# Mutating a minibinder against carbon monoxide dehydrogenase subunit G

The target, carbon monoxide dehydrogenase subunit G from Pseudomonadota: MDLTGSYTIPAKQSAVWAALNDPDILKECIPGCETLSMLSETEFAATIVAKIGPLKARFTGRVELSEIDPDNGYRIRGEGSGGVAGFAKGGARVHLQGAGDGTVLTYEIEAQISGKLAQLGSRLITGVVNSMAEKFFTTLVSKVTLGGPTEDGSSNA

The starting 72-residue minibinder: SEKEEAMLTIYLLAMFLAEIFARHGNFKAEIEYEDLTFSHRIRKSENEEDLERRIEEFSEALIRFFEAIEAQ

Here is the predicted structure of the unmutated complex.
Amino acid sequence: MDLTGSYTIPAKQSAVWAALNDPDILKECIPGCETLSMLSETEFAATIVAKIGPLKARFTGRVELSEIDPDNGYRIRGEGSGGVAGFAKGGARVHLQGAGDGTVLTYEIEAQISGKLAQLGSRLITGVVNSMAEKFFTTLVSKVTLGGPTEDGSSNA
Amino acid sequence: SEKEEAMLTIYLLAMFLAEIFARHGNFKAEIEYEDLTFSHRIRKSENEEDLERRIEEFSEALIRFFEAIEAQ
């Protein structure tokens, strides 16, 4: 199953990429994320605890930063549209394209869902994906712009 | 159902986080539903092919766990 979407972000591509690799920003963007700890200038650990319906999930990761640039902080992999594309297959892919003062972010979600989960049907799966993407990207936009979202008070049918 | 939406949401979140953390270091997922528990660890990957394989193994294990939840 393939789902796609796009966002126009009023921030430079490098800023959007930096945000996508910033654990503090990701903590704010990820549903149910609760804690993040810096262990040193070059190392951090994250614990994400999500309580969703009857399920409780705990995700733990530890990362050592190896490309630290004191003038720009943390160095981000990739700088062009091709270099920032593609988290692994079978998951989500994010592609960034610079556009003037902003960035067009496109995403592709390939869900290889089998068994009982596949029986949920495309409508429910699309709804869950869209909800998660909306929460993630609206928070991301807020963080990279710091001025909040553009006004959007009308429905776009 | 609410249980099915929660499983799907957790699955998608788990895949997203695995992509971030497994690329850079150790990643562990622990999921609980009543008496059922799930635990899976992905060590640091050496290359893109290794990462893809490990994430696919994680996905398959998680799907089996969710199938066990539905069988209850």

The site combined an exposed strand edge with an adjoining hydrophobic surface. The binder's first strand paired with the target through backbone hydrogen bonds to K56, R58, T60 and R62. Its first helix lay against target I52, L55 and F59 on one side and the helical residues L117, L120, I125 and V128 on the other. Its second helix reached target K89 and K116.

Nothing here was measured in a lab; all structures and binding effects are computed predictions. Each mutant was built on the best design so far, called the reference, and compared with it.

## A29→P

Introducing A29→P gave no real shift in predicted binding. This position in the binder's strand rested on target F59 as either alanine or proline. Proline lacks a backbone NH, but the hydrogen bonds to the target came from neighbors 28 and 30, which may explain the tolerance. Binder E52 lost its salt bridge to target K89 without apparent cost. The reference stayed.

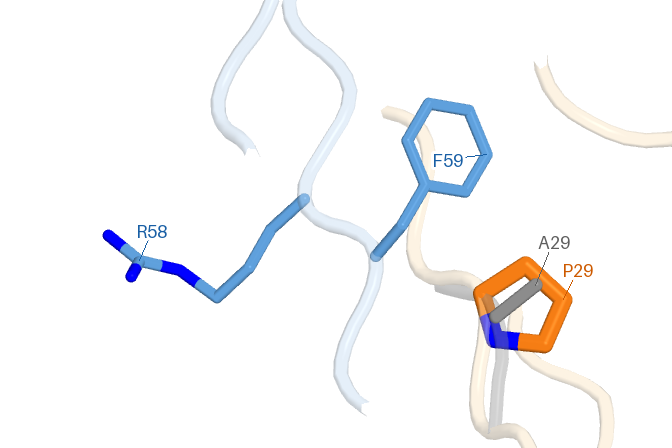
A29→P beside target R58 and F59, with the old side chain in gray, the new one in orange and target residues in blue. Throughout, dashed lines are the polar contacts of just the one model drawn; some don't hold up in repeat predictions, and the text doesn't count them.

## Y11→F

In silico, the Y11→F mutant's affinity was on par with the reference. Y11, in the first helix, had only grazed target Q112 and I113, whereas phenylalanine settled against I113 and L117. Binder F16 also reached target A92, but binder E52 and F66 left target K89 and L55, respectively. The gains and losses may have canceled, and the mutation was not kept.

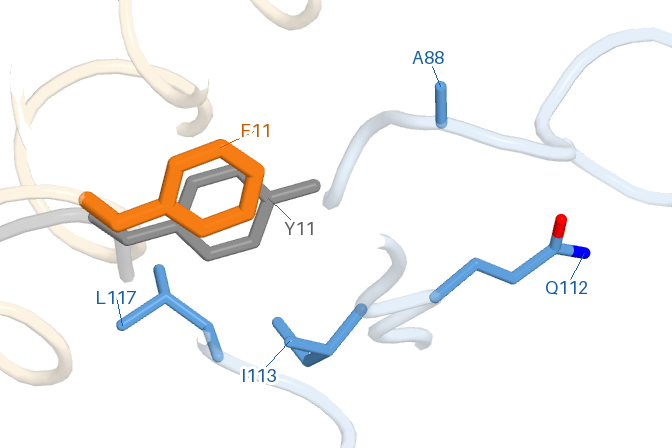
Y11→F with target A88, Q112, I113 and L117.

## L13→Q

For this binder, L13→Q was predicted to be binding-neutral. The leucine, in the first helix, had touched target I30 and F59, and glutamine kept only F59. The pose shifted, bringing binder L12 onto target I113 and off M132, among other exchanges. That rearrangement may have offset the cost of a polar amide on a greasy surface. Leucine stayed.

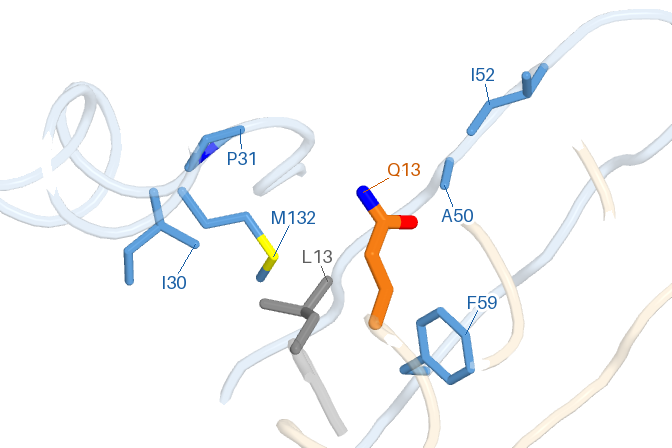
L13→Q with surrounding target residues, including I30, I52, F59 and M132.

## Y33→D

In the Y33→D mutant, predicted recognition of the target was far poorer than in the reference. The tyrosine had covered target P54 and L55 at the end of the paired strands. A short, charged aspartate is a poor substitute on such a nonpolar patch, a plausible cause of the drop. However, the mutant could not be placed on the target with confidence, so its contacts were unknown. It was discarded.

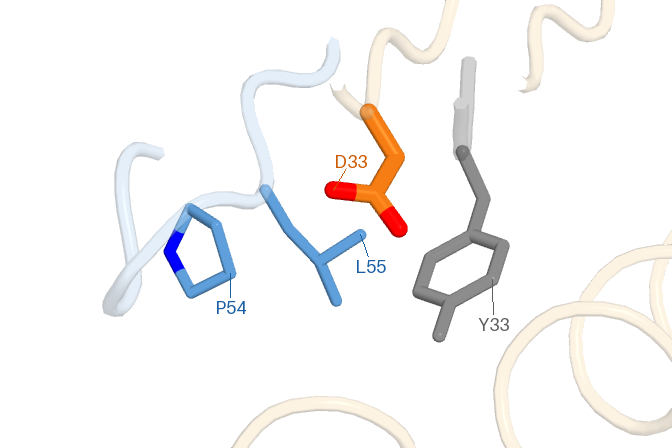
Y33→D with target P54 and L55.

## L12→I and K28→T

Introducing L12→I and K28→T together improved predicted binding. In the first helix, L12 had contacted target V129 and M132, while I12 met I125 and V128 in a shifted pose. Binder L13 picked up target M132, and binder F16 gained I109 and A111, as binder K3, E4 and E5 lost contacts.

Position 28 kept its backbone hydrogen bond to target T60, and threonine generally suits strands. Better seating of the helix or a steadier strand could each have helped, but neither mutation was tested alone. The double mutant became the reference.

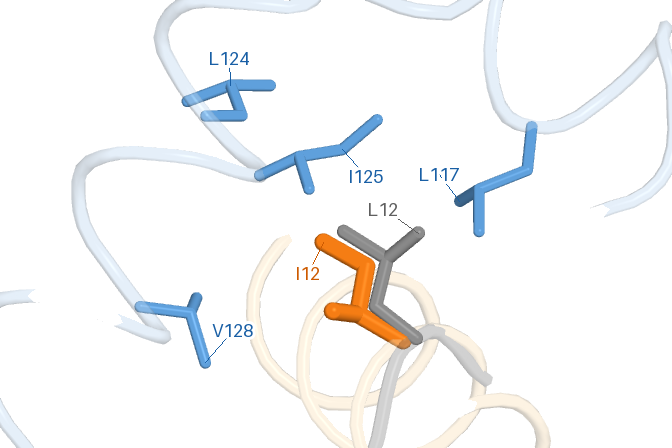
L12→I with target L117, L124, I125 and V128, with the old binder superimposed on the new pose.

## I31→Y and E48→V

In silico, the affinity of the I31→Y, E48→V mutant declined relative to the reference. In the binder's strand, I31 had rested on target A57, and tyrosine extended to F59 as well. In the second helix, E48 had lain against target F87, while valine found no stable partner. Either a crowding ring or the lost helix contact could have been responsible. Both mutations were dropped.

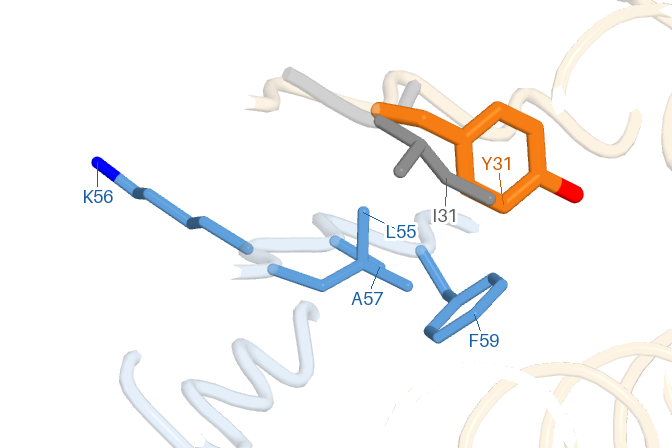
I31→Y with target L55, K56, A57 and F59.

## I63→R

For this binder, I63→R made little difference to predicted binding. I63, in the second helix, only brushed target K116, and arginine made no lasting contact. There was probably little to lose, and a positive side chain had no obvious reason to approach a lysine. The reference was unchanged.

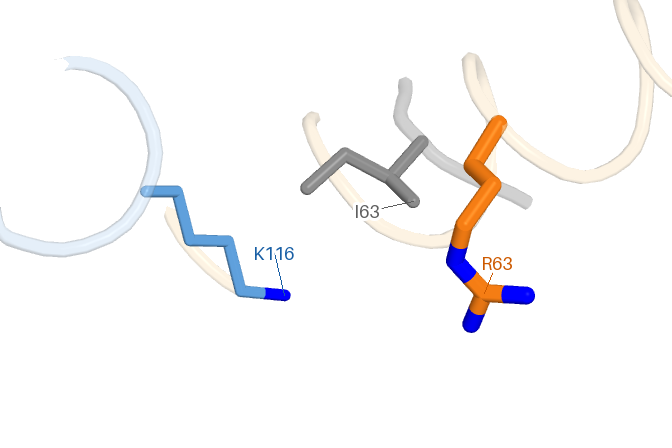
I63→R near target K116.

## Y11→Q

In the Y11→Q mutant, predicted recognition of the target was improved over the reference. Both side chains lay against target L117, so the contact changes were elsewhere. Binder I12 gained target I113 and L120, and binder M15 gained I113, while binder L8 lost L124.

Swapping a bulky ring for slimmer, helix-friendly glutamine may have let the neighbors settle in. That would fit the neutral result for phenylalanine, which kept the ring, although it was tested on an earlier reference. This mutant became the new reference.

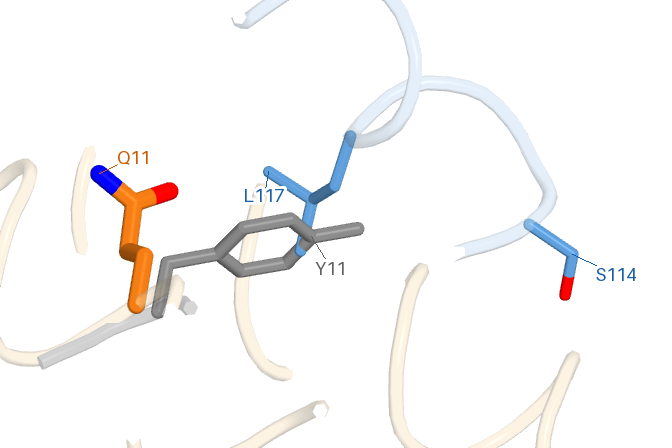
Y11→Q with target S114 and L117.

## E19→H

Introducing E19→H left predicted binding about where it was. E19, in the first helix, had leaned on target K89. Histidine formed hydrogen bonds with target E79 and S114 and the backbone of Q112. Meanwhile, binder R23 came close to target R77, a like charge. That repulsion, or the cost of stripping water from polar groups, may have consumed any gain. Glutamate was retained.

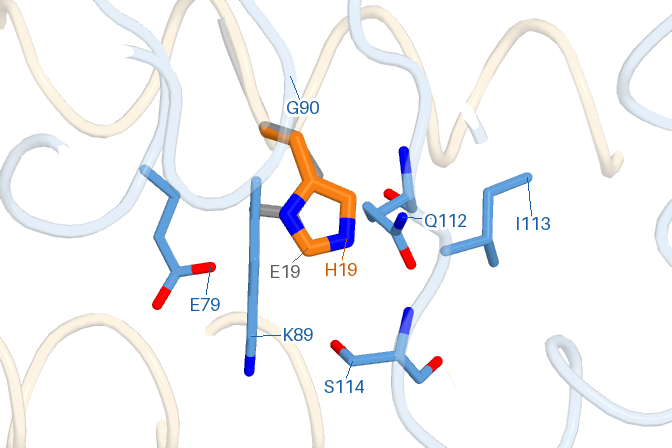
E19→H among target residues including E79, K89, Q112 and S114.

## I63→V

In silico, I63→V roughly matched the reference in affinity. In this reference, binder I63 touched target K116 and L117, and the smaller valine reached both too. Together with the arginine result, this suggested an undemanding position. The mutation was not carried forward.

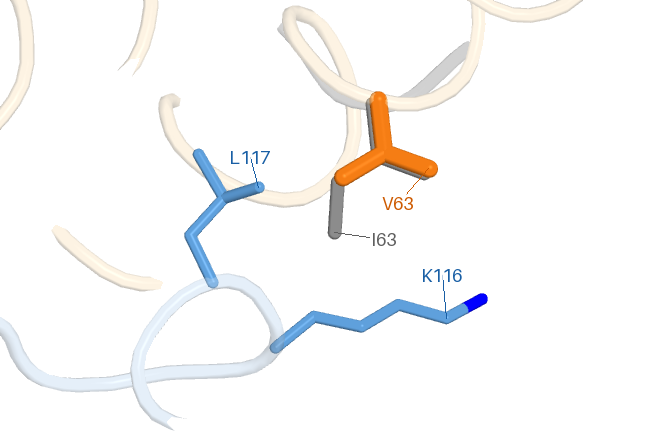
I63→V with target K116 and L117.

## K44→Y

For this binder, K44→Y was predicted to help binding. Neither residue at this loop position made a persistent contact with the target. Elsewhere, binder E52 formed a salt bridge with target K89 and binder E19 reached Q112, while binder I12 and H24 lost target I113 and R62, respectively. An indirect effect through the binder's fold was possible, but the contacts offered no clear explanation. The mutant became the reference.

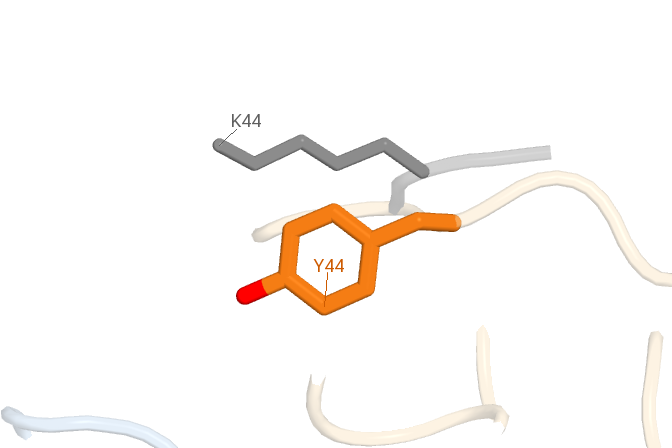
K44→Y, with no target residue near enough to be drawn.

## F66→V

In the F66→V mutant, predicted recognition was about equal to that of the reference. F66 had reached from the second helix to target L55, a contact valine did not maintain, and binder I10 lost target A57. Binder M7, I10 and Y33 also covered L55 in the reference, which may have made the ring dispensable. The mutation was not kept.

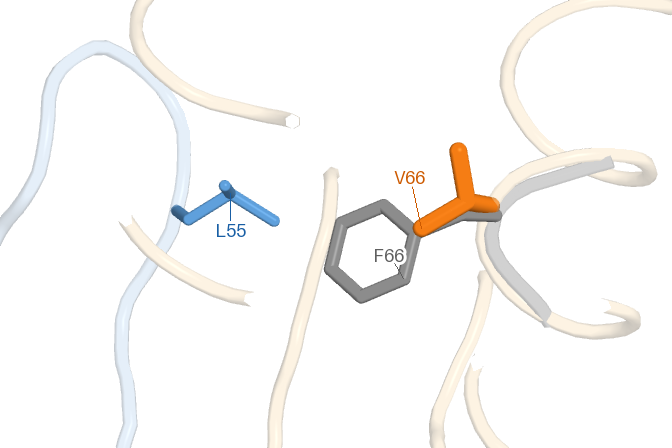
F66→V near target L55.

## I10→Y

Introducing I10→Y brought a decline in predicted binding. I10, in the first helix, had nestled among target I52, L55 and A57. Tyrosine kept those, added A50, and hydrogen-bonded to the backbone of A50 and A57. However, binder A6 and T9 both lost target I52, and binder I12 lost L120. The larger ring probably propped the helix away from the surface. Isoleucine stayed.

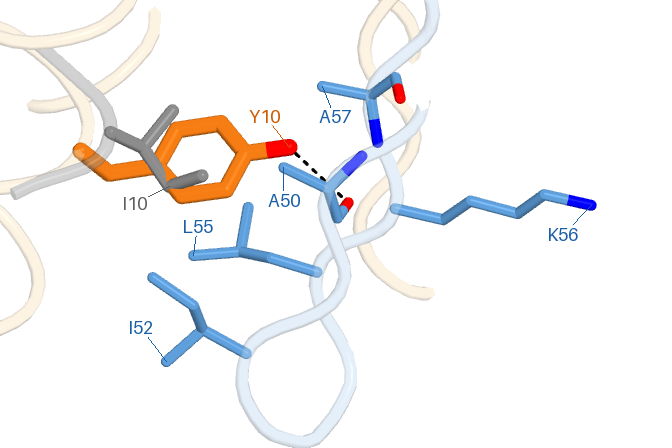
I10→Y with target A50, I52, L55, K56 and A57.

## F27→L

In silico, the F27→L mutant's affinity fell far below that of the reference. F27, at the start of the binder's strand, had packed against target F59, whereas leucine only skimmed F59, T60 and G61. Binder L17 and F21 also lost target I48, and binder M15 lost I113. The ring may have both covered F59 and braced the neighboring helix. The mutant was discarded.

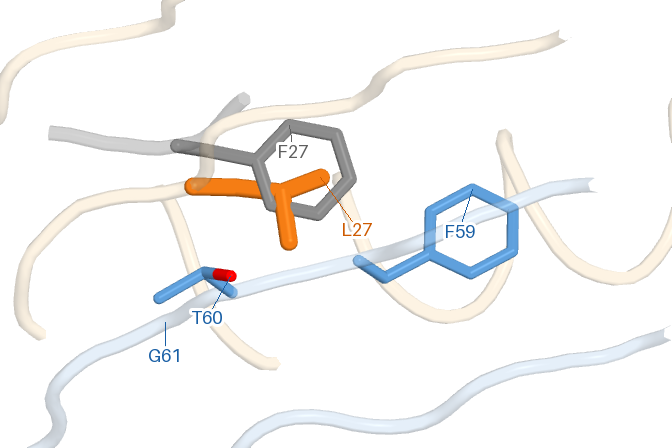
F27→L with target F59, T60 and G61.

## F27→Y

For this binder, F27→Y was neutral in the binding predictions. Tyrosine preserved the contact with target F59, although binder F16 lost M132. Set against leucine, this suggested that the position needed an aromatic ring and could accommodate a hydroxyl. The reference kept phenylalanine.

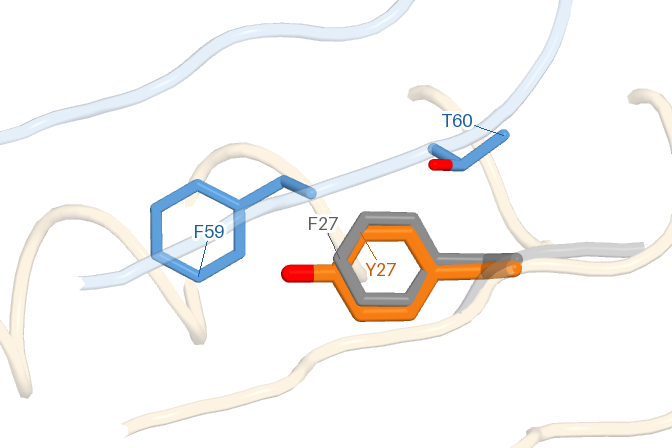
F27→Y with target F59 and T60.

## I12→W

In the I12→W mutant, predicted recognition was poorer than in the reference. Binder I12 had fitted against target L120, L124, I125 and V128. Tryptophan kept only I125 of these and reached A111, I113 and V129 instead. Binder F16 lost target I109, V129 and M132, so the indole seemed to have intruded on its neighbor's space. The mutation was dropped.

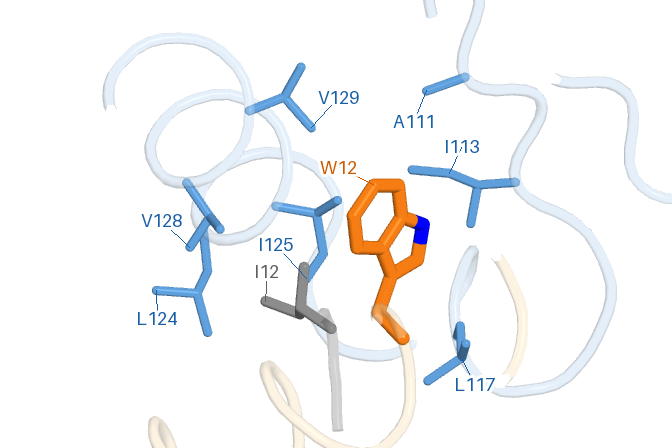
I12→W among target residues including A111, I113, I125, V128 and V129.

## I55→R

Introducing I55→R weakened predicted binding. This position in the binder's second helix had little direct contact, with isoleucine grazing target S114 and arginine grazing Q112. However, binder E19 lost its hydrogen bond to target S114, and binder R23 left K89. The long, charged side chain may have disturbed this polar edge of the interface. The reference stood.

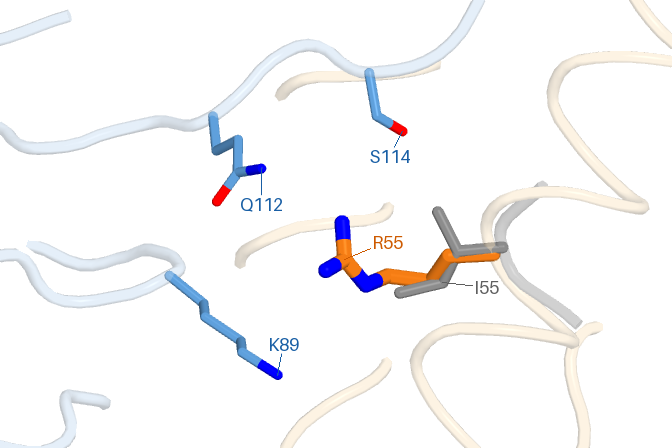
I55→R with target K89, Q112 and S114.

## L8→I

In silico, the L8→I mutant's affinity was level with the reference. Both isomers, early in the first helix, made only glancing contact with target L120 and L124, so moving the branch point probably altered little. Leucine was retained.

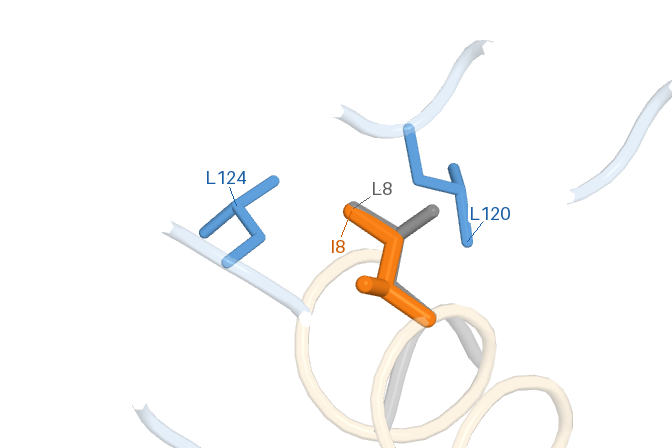
L8→I with target L120 and L124.

## The resulting design

The best design carried Y11→Q, L12→I, K28→T and K44→Y. Its predicted binding was far better than that of the start, and its interface was modeled with confidence.

Its sequence: SEKEEAMLTIQILAMFLAEIFARHGNFTAEIEYEDLTFSHRIRYSENEEDLERRIEEFSEALIRFFEAIEAQ

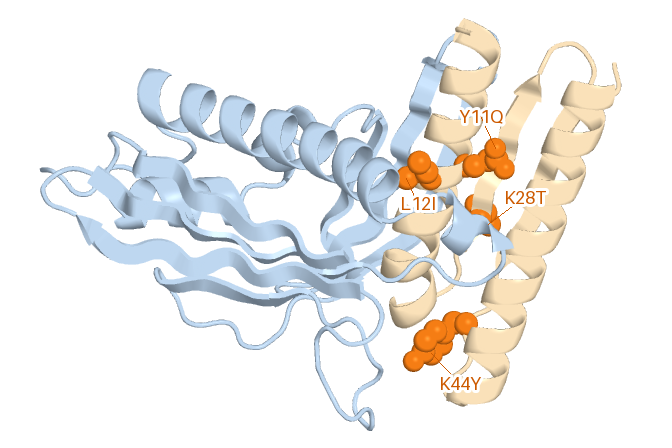
The final complex, with the target in pale blue, the binder in pale orange and the side chains that differ from the start as orange spheres.

## What this target wanted from a binder

The predictions favored a strand paired with target K56, R58 and T60, with aromatic side chains at both ends. Binder position 27 needed phenylalanine or tyrosine against target F59, and position 33 did far better with tyrosine than aspartate over target P54 and L55.

In the first helix, they favored moderately sized aliphatic residues: binder I10 against target I52, L55 and A57, and binder I12 against target L120, L124, I125 and V128. That left room for binder F16 on target I109, A111, V129 and M132. Glutamine was preferred to tyrosine at binder position 11, beside target L117. T28 came only as part of a pair, and the benefit of Y44 remained unexplained.

The changes to avoid were large rings at binder positions 10 and 12, loss of the ring at 27, aspartate at 33, arginine at 55, and I31→Y combined with E48→V. Binder positions 8, 13, 19, 29, 63 and 66 tolerated the substitutions tried. Overall, the predictions favored side chains that left their neighbors well seated over those that merely added contacts of their own.